# Fitting a minibinder to a SnoaL-like domain

The target is a SnoaL-like domain protein from Sphingomonadales bacteria, and the sequence used here may be one domain of a longer chain. Its binding site combines one face of a helix, several strands and nearby loops, with both nonpolar and charged side chains on offer.

Target sequence: MEQEEIGQLRATVRKMQDRQDILDCIVREARGRDRHDSALTASCYWPDGWDEHGPSITGASEYPERANAGHAAFFSATSHSLTNHSCELDGDDAVCETYVLGALLSKDGSRCILSPGRYIDHMQRREGEWRIKARRTIVDMALEGSAEWLATPALKGFLKGTWDAADVSYARPVVIGADGERWQQQMQDR

Starting minibinder, 65 residues long: MSIEVEVYRLEGPNKYLVIIRDKETGKTKEIIVDLNDPEDWEKLAKASFDVSPRAPFAVMLPFGV

Computed backbone of the complex, before any changes:
Amino acid sequence: MEQEEIGQLRATVRKMQDRQDILDCIVREARGRDRHDSALTASCYWPDGWDEHGPSITGASEYPERANAGHAAFFSATSHSLTNHSCELDGDDAVCETYVLGALLSKDGSRCILSPGRYIDHMQRREGEWRIKARRTIVDMALEGSAEWLATPALKGFLKGTWDAADVSYARPVVIGADGERWQQQMQDR
Amino acid sequence: MSIEVEVYRLEGPNKYLVIIRDKETGKTKEIIVDLNDPEDWEKLAKASFDVSPRAPFAVMLPFGV
């Protein structure tokens, strides 16, 4: 390949890698909050960065623990599902819009808040790493409903998430365990 | 929704006056919280539940997404 073609390929691969790294950072940040992994959440922000959640503006050094404290005070589980994502890359800066579906389970397990929203992120690359410099959070909708189906027999035996290292997502290798509540009575007749 | 929440920023980092009011019953709680203090988050949750035991989550919506 000619030198010019190699240079164009390297530039293309760099842009693809930057977009992937940016998205991975935003995904890891949501996981950090949903697992109460403050170190993971913190690693997704620059130390001089900021998070805006409505009336609350929090520095990046304080935000991970503050988010965990707020969620733990009201809920027993959270899920921040990221969906539509766009990224306007410009050198070592990017602007992202990421849609988020927040689902928050009450402590007694009876109610769920469902809150579709968006993150508007200024991402910044420093020393080869992309992190959040500033996040603005938008709430588009807020719904509340029953979560009683979680306690039904149909969901008995499903693994439940935890806010510590016991969460099954940390286990390696990924294998189906012998433990768990199975439908053994039905399977015994086979 | 019968629950009103007012939040006032106080002097000092992350200090807020939160006023939670049920318009139908008139029940009101006022609390000063440091949002970097987990115990103050628990106080806020208790106050919200005391005012509105059937719908205590309104104060959390700005913080929970």

Every structure described here is computed rather than measured, as is every gain, loss or lack of change in binding. Each mutant is built from, and compared with, the parent sequence, meaning the best binder found up to that point.

## The binder's two helices and their flanking loops

The first mutant is E42K/L44A/L61I/F63E. In the binder's first helix, E42 rests on target A73 and forms a salt bridge with target K107, while L44 grazes target F74. In its second helix, L61 meets target A142 and F63 meets target S56. Predicted binding is much weaker, and no reliable bound structure emerges. Placing lysine beside lysine and a charge where a ring sat could both hurt, but the four mutations cannot be separated.

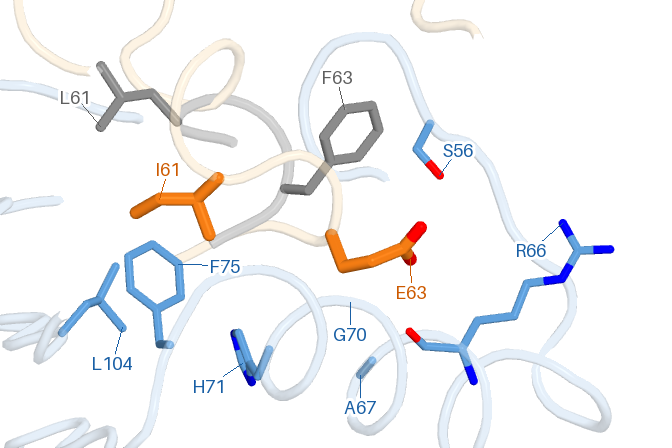
Binder mutations F63E and L61I, with old side chains in gray, new ones in orange and target residues, including S56, H71 and L104, in blue. The close-ups each come from a single predicted structure, whose polar contacts are dashed; a bond that most other predictions lack is treated as absent in the text.

E42F changes only the glutamate that pairs with target K107. The mutant is predicted to bind far more weakly, and its placement is uncertain. A bulky, uncharged ring may be a poor neighbor for that lysine.

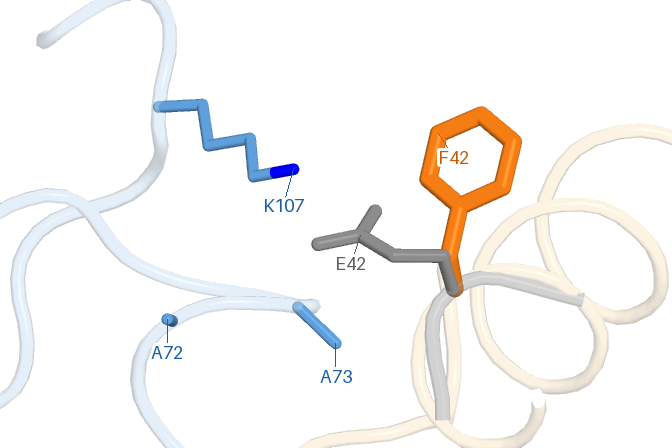
E42F laid onto the parent's pose, beside target A72, A73 and K107.

In N14Q/Y16R/L61G/G64P, the original N14 hydrogen-bonds to target E62 and R66, Y16 skims the region around target P55, L61 touches target A142, and G64 makes a backbone hydrogen bond to target H71. Predicted binding weakens, with no trustworthy complex to inspect. Proline lacks a backbone NH and glycine tends to loosen helices, so either might contribute.

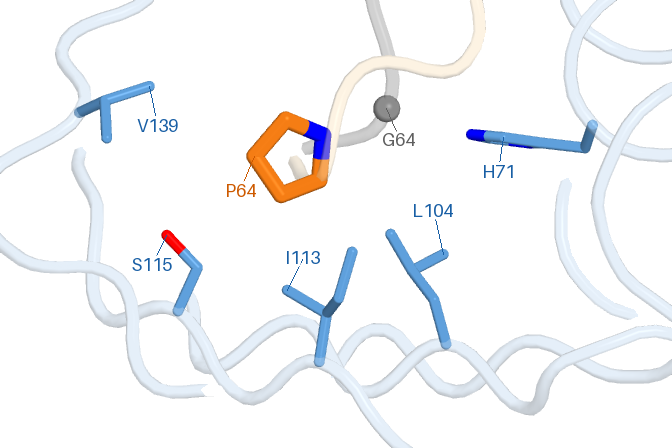
G64P among target H71, L104, I113, S115 and V139.

M60Q replaces a methionine nestled against target G70, F74 and F75. The result is much weaker predicted binding and no settled binding mode. Glutamine has a similar length, which suggests that this greasy patch objects to its polarity.

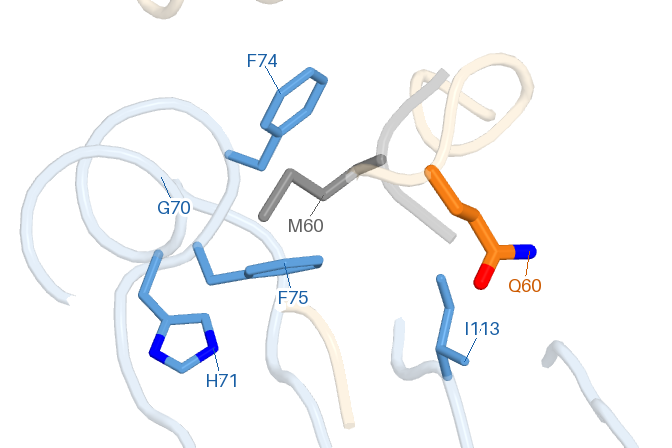
M60Q near target G70, F74 and F75.

A45I enlarges a first-helix residue lying against target A73 and F74. Binding is predicted to be weaker, and the binder cannot be placed with confidence. There is probably too little room for a branched side chain.

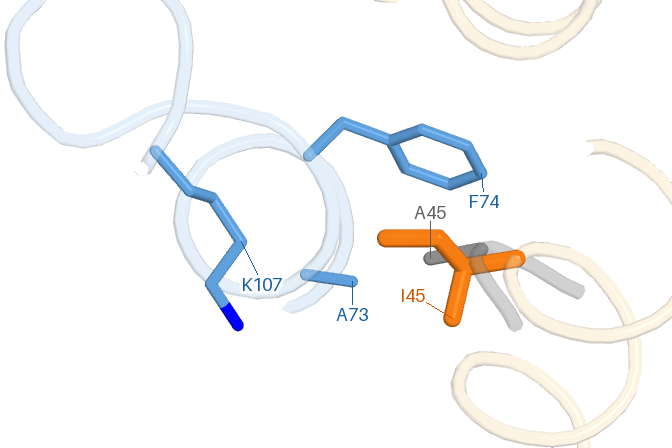
A45I beside target A73, F74 and K107.

F57K/F63Y alters two rings in the second helix. F57 spreads across target F75, S106, R111, I113 and E144, while F63 sits on target S56. Predicted binding is weaker, leaving the new contacts uncertain. Losing the broad aromatic face of F57 is a plausible cause, though the added hydroxyl at position 63 could also matter. None of these mutations is kept, so the starting design remains the parent sequence.

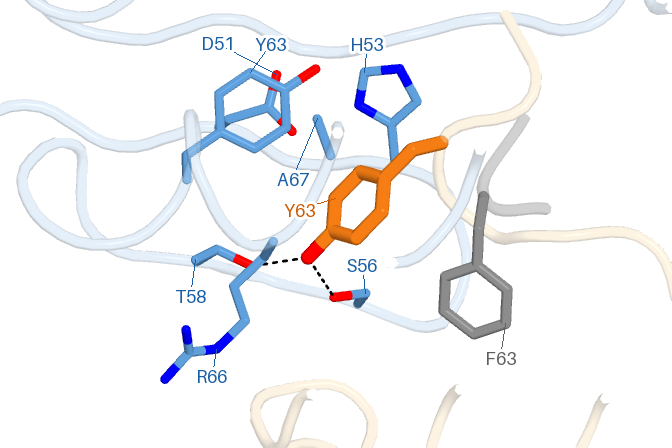
F63Y with target residues including H53, S56 and R66.

## Around target P55 and F74

P62I swaps out a second-helix proline that leans on target P55. Predicted binding is stronger, and P62I enters the parent sequence. Isoleucine keeps that contact, while binder L44 and P56 settle against target F74 and binder R54 forms a salt bridge with target E144. Removing the proline may let the helix seat differently. The bridge from binder E42 to target K107 disappears, so its loss alone probably does not explain the E42F result.

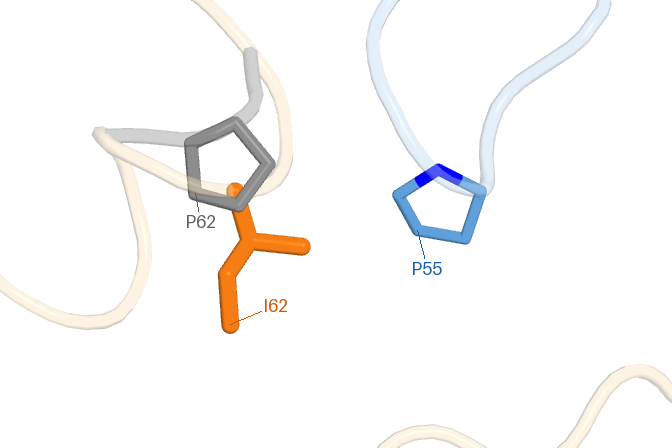
P62I next to target P55.

M60V puts a shorter nonpolar residue where methionine meets target G70, F74 and F75. This weakens predicted binding. Valine still touches both rings but misses G70, and binder N14 and Y16 lose hydrogen bonds to target S56, T58 and the P55 backbone. Taken with M60Q, this suggests that position 60 needs reach as well as nonpolar character.

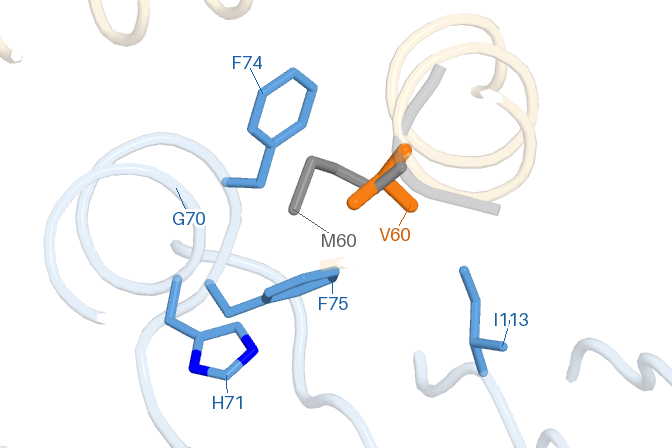
M60V facing target G70, F74 and F75.

## The binder's loop and C-terminal end

P13A changes a loop proline that only brushes target I57. The mutant has stronger predicted binding and becomes the parent sequence. Alanine makes no lasting contact itself, but binder L35 now rests on target R66 and binder N36 hydrogen-bonds to target E62, so the benefit looks indirect. The hydrogen bonds lost with M60V vanish here too, suggesting that they are dispensable.

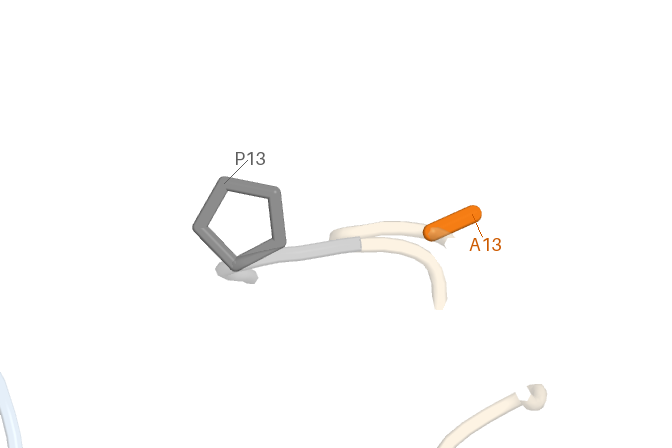
P13A, with the earlier binder laid onto the new pose and no target residue close enough to draw.

N14S shortens the next loop residue, by now only in glancing contact with target E62 and R66. Predicted binding is essentially unchanged, and the parent sequence stays. Serine still grazes R66, and binder L61 picks up target I113 with no evident benefit.

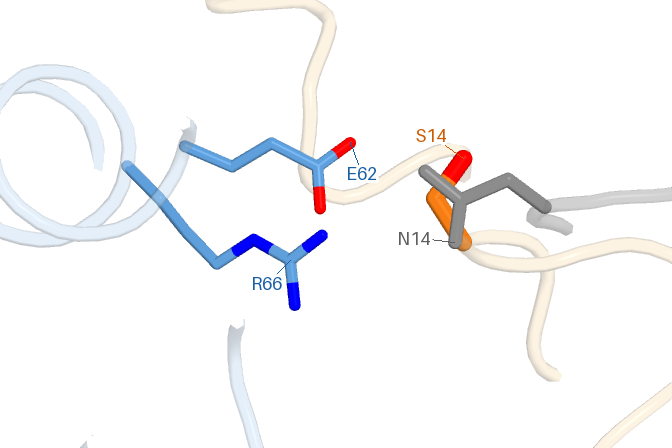
N14S near target E62 and R66.

V65I adds a carbon to the binder's terminal residue, which lies on target L104. Predicted binding holds about level, so the mutation is set aside. Isoleucine keeps L104, reaches target I113 and makes a backbone hydrogen bond to target H53, a reminder that extra contacts need not improve a design.

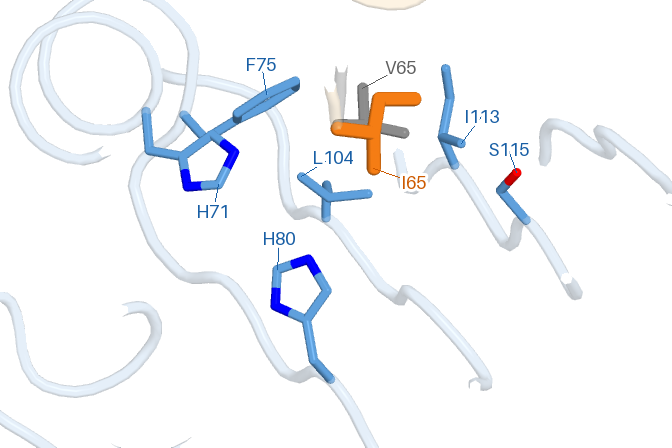
V65I among target residues including L104, I113 and S115.

V59I/M60N/L61I/I62V rewrites a run of the second helix. V59 touches target F74, M60 covers target G70, F74 and F75, L61 meets target A142, and I62 lightly contacts target H53 and P55. Predicted binding is far weaker, with no dependable docking arrangement. A short polar residue at position 60 is the natural suspect given the earlier single mutants, although the other mutations may share the blame.

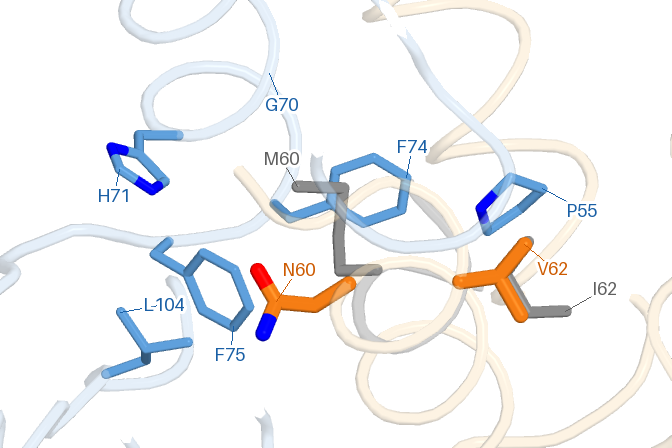
M60N and I62V near target P55, G70, F74 and F75.

## The target's helix and the edges of the site

W41H shrinks a first-helix tryptophan that spans target R66, A69, G70 and F74. Much weaker predicted binding follows. Histidine keeps A69 and G70 and hydrogen-bonds to the G70 backbone, but gives up R66 and F74. Binder P38 also loses target A69, and binder F57 loses target S106. The new polar bond apparently cannot replace the broad ring surface.

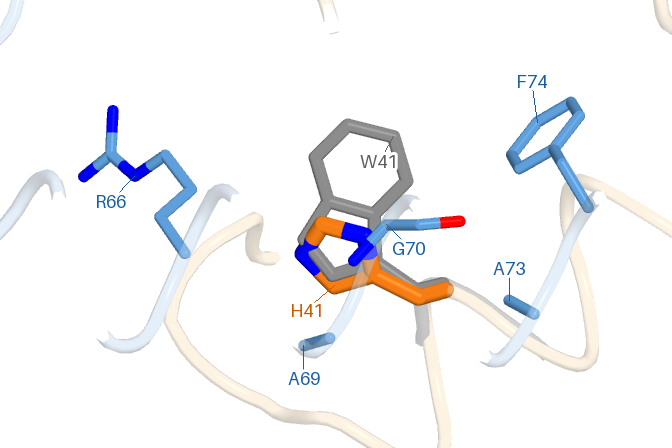
W41H alongside target R66, A69, G70 and F74.

G12S/N14S/Y16F/V65I combines two familiar mutations with two new ones. In the parent sequence, G12 and Y16 have no consistent target contact, N14 skims target E62 and R66, and V65 lies on target L104. Predicted binding strengthens, and all four mutations are carried forward. Binder F16, I62 and F63 now gather on target P55, and binder I65 adds target S115. S12 still has no stable partner, and S14 only grazes target R66. Since N14S and V65I are each neutral alone, a nonpolar cluster encouraged by Y16F is an appealing explanation, but G12S or the combination could be responsible.

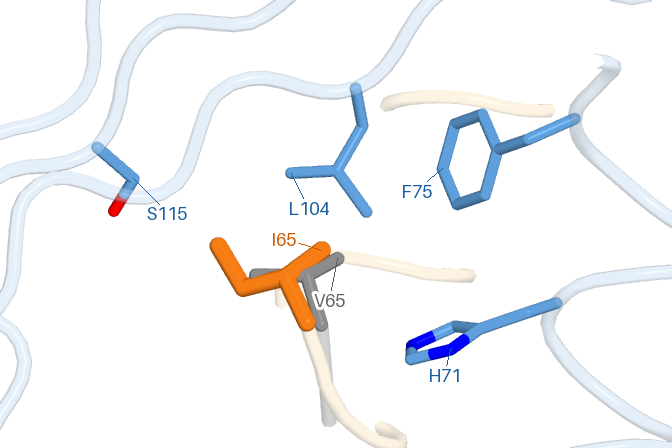
V65I in the combined mutant, with target H71, F75, L104 and S115.

W41Y puts tyrosine in place of the tryptophan lying across target R66, A69, G70 and F74. The mutant is predicted to bind much more weakly. Tyrosine holds the first three but misses F74, and binder N36, P38 and I65 lose contacts too. A single ring seems too small to cover this stretch of helix.

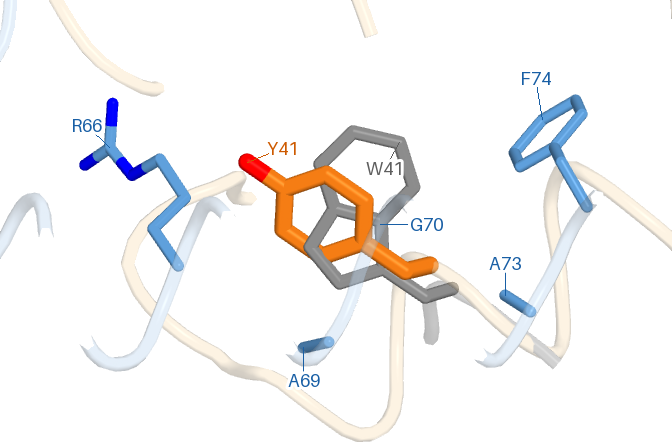
W41Y beside target R66, A69, G70 and F74.

W41S trades the same helix-spanning tryptophan for a small polar residue. Predicted binding is again far weaker, this time without a credible bound structure. All three replacements point to a need for the large indole surface, and W41 stays.

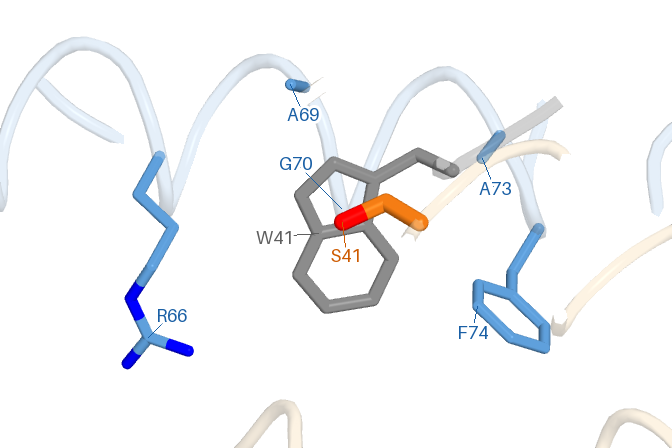
W41S with target R66, A69, G70 and F74.

A13L/A45S changes two alanines: A13 lightly touches target I57 and R66, and A45 sits against target A73 and F74. Predicted binding is stronger, and both mutations are kept. Leucine reaches target W50, while serine preserves alanine's contacts and hydrogen-bonds to the backbone of target A73. The salt bridge from binder E42 to target K107 also returns. Serine may fit where isoleucine seems too bulky, but neither mutation is tested alone, so neither can claim the gain.

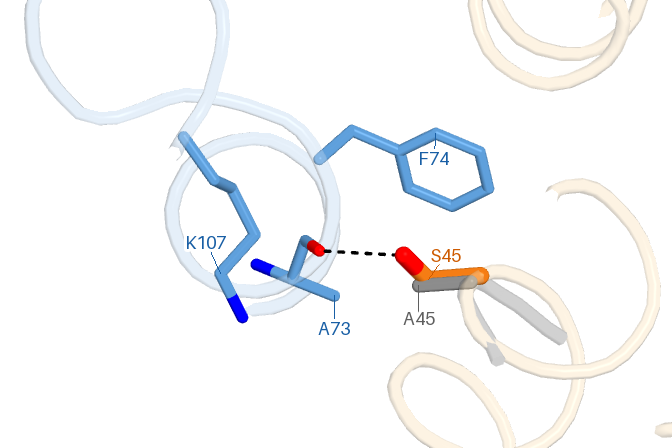
A45S next to target A73, F74 and K107.

## The whole interface

The best design overall carries G12S/P13L/N14S/Y16F/A45S/P62I/V65I. Its predicted binding is much stronger than that of the starting design, and its interface is modelled with confidence.

Final sequence: MSIEVEVYRLESLSKFLVIIRDKETGKTKEIIVDLNDPEDWEKLSKASFDVSPRAPFAVMLIFGI

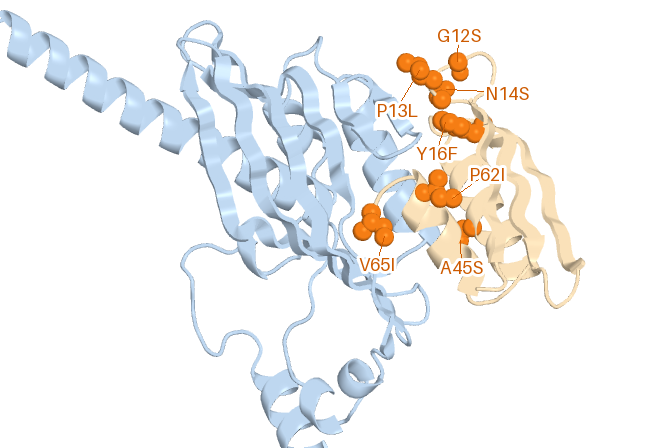
The final complex, with the target in pale blue, the binder in pale orange and side chains that differ from the start as orange spheres.

The predictions favor a binder that covers the target's helix around G70 and F74 with nonpolar side chains. The clearest preferences are tryptophan at binder position 41, stretching from target R66 to F74, and a long nonpolar methionine at 60. Nearby, they favor a small residue at 45, either alanine or serine, and glutamate over phenylalanine at 42. Binder F57 makes broad contact around target F75 and I113, though its role is never isolated.

Toward the edges, the predictions favor isoleucine over proline at binder position 62, and replacing the proline at 13. Leucine at 13 against target W50 and phenylalanine at 16 against target P55 both belong to favorable combinations, while positions 14 and 65 tolerate the conservative swaps tried. The changes to avoid are a smaller side chain at 41, a polar or shorter one at 60, and added bulk at 42 or 45.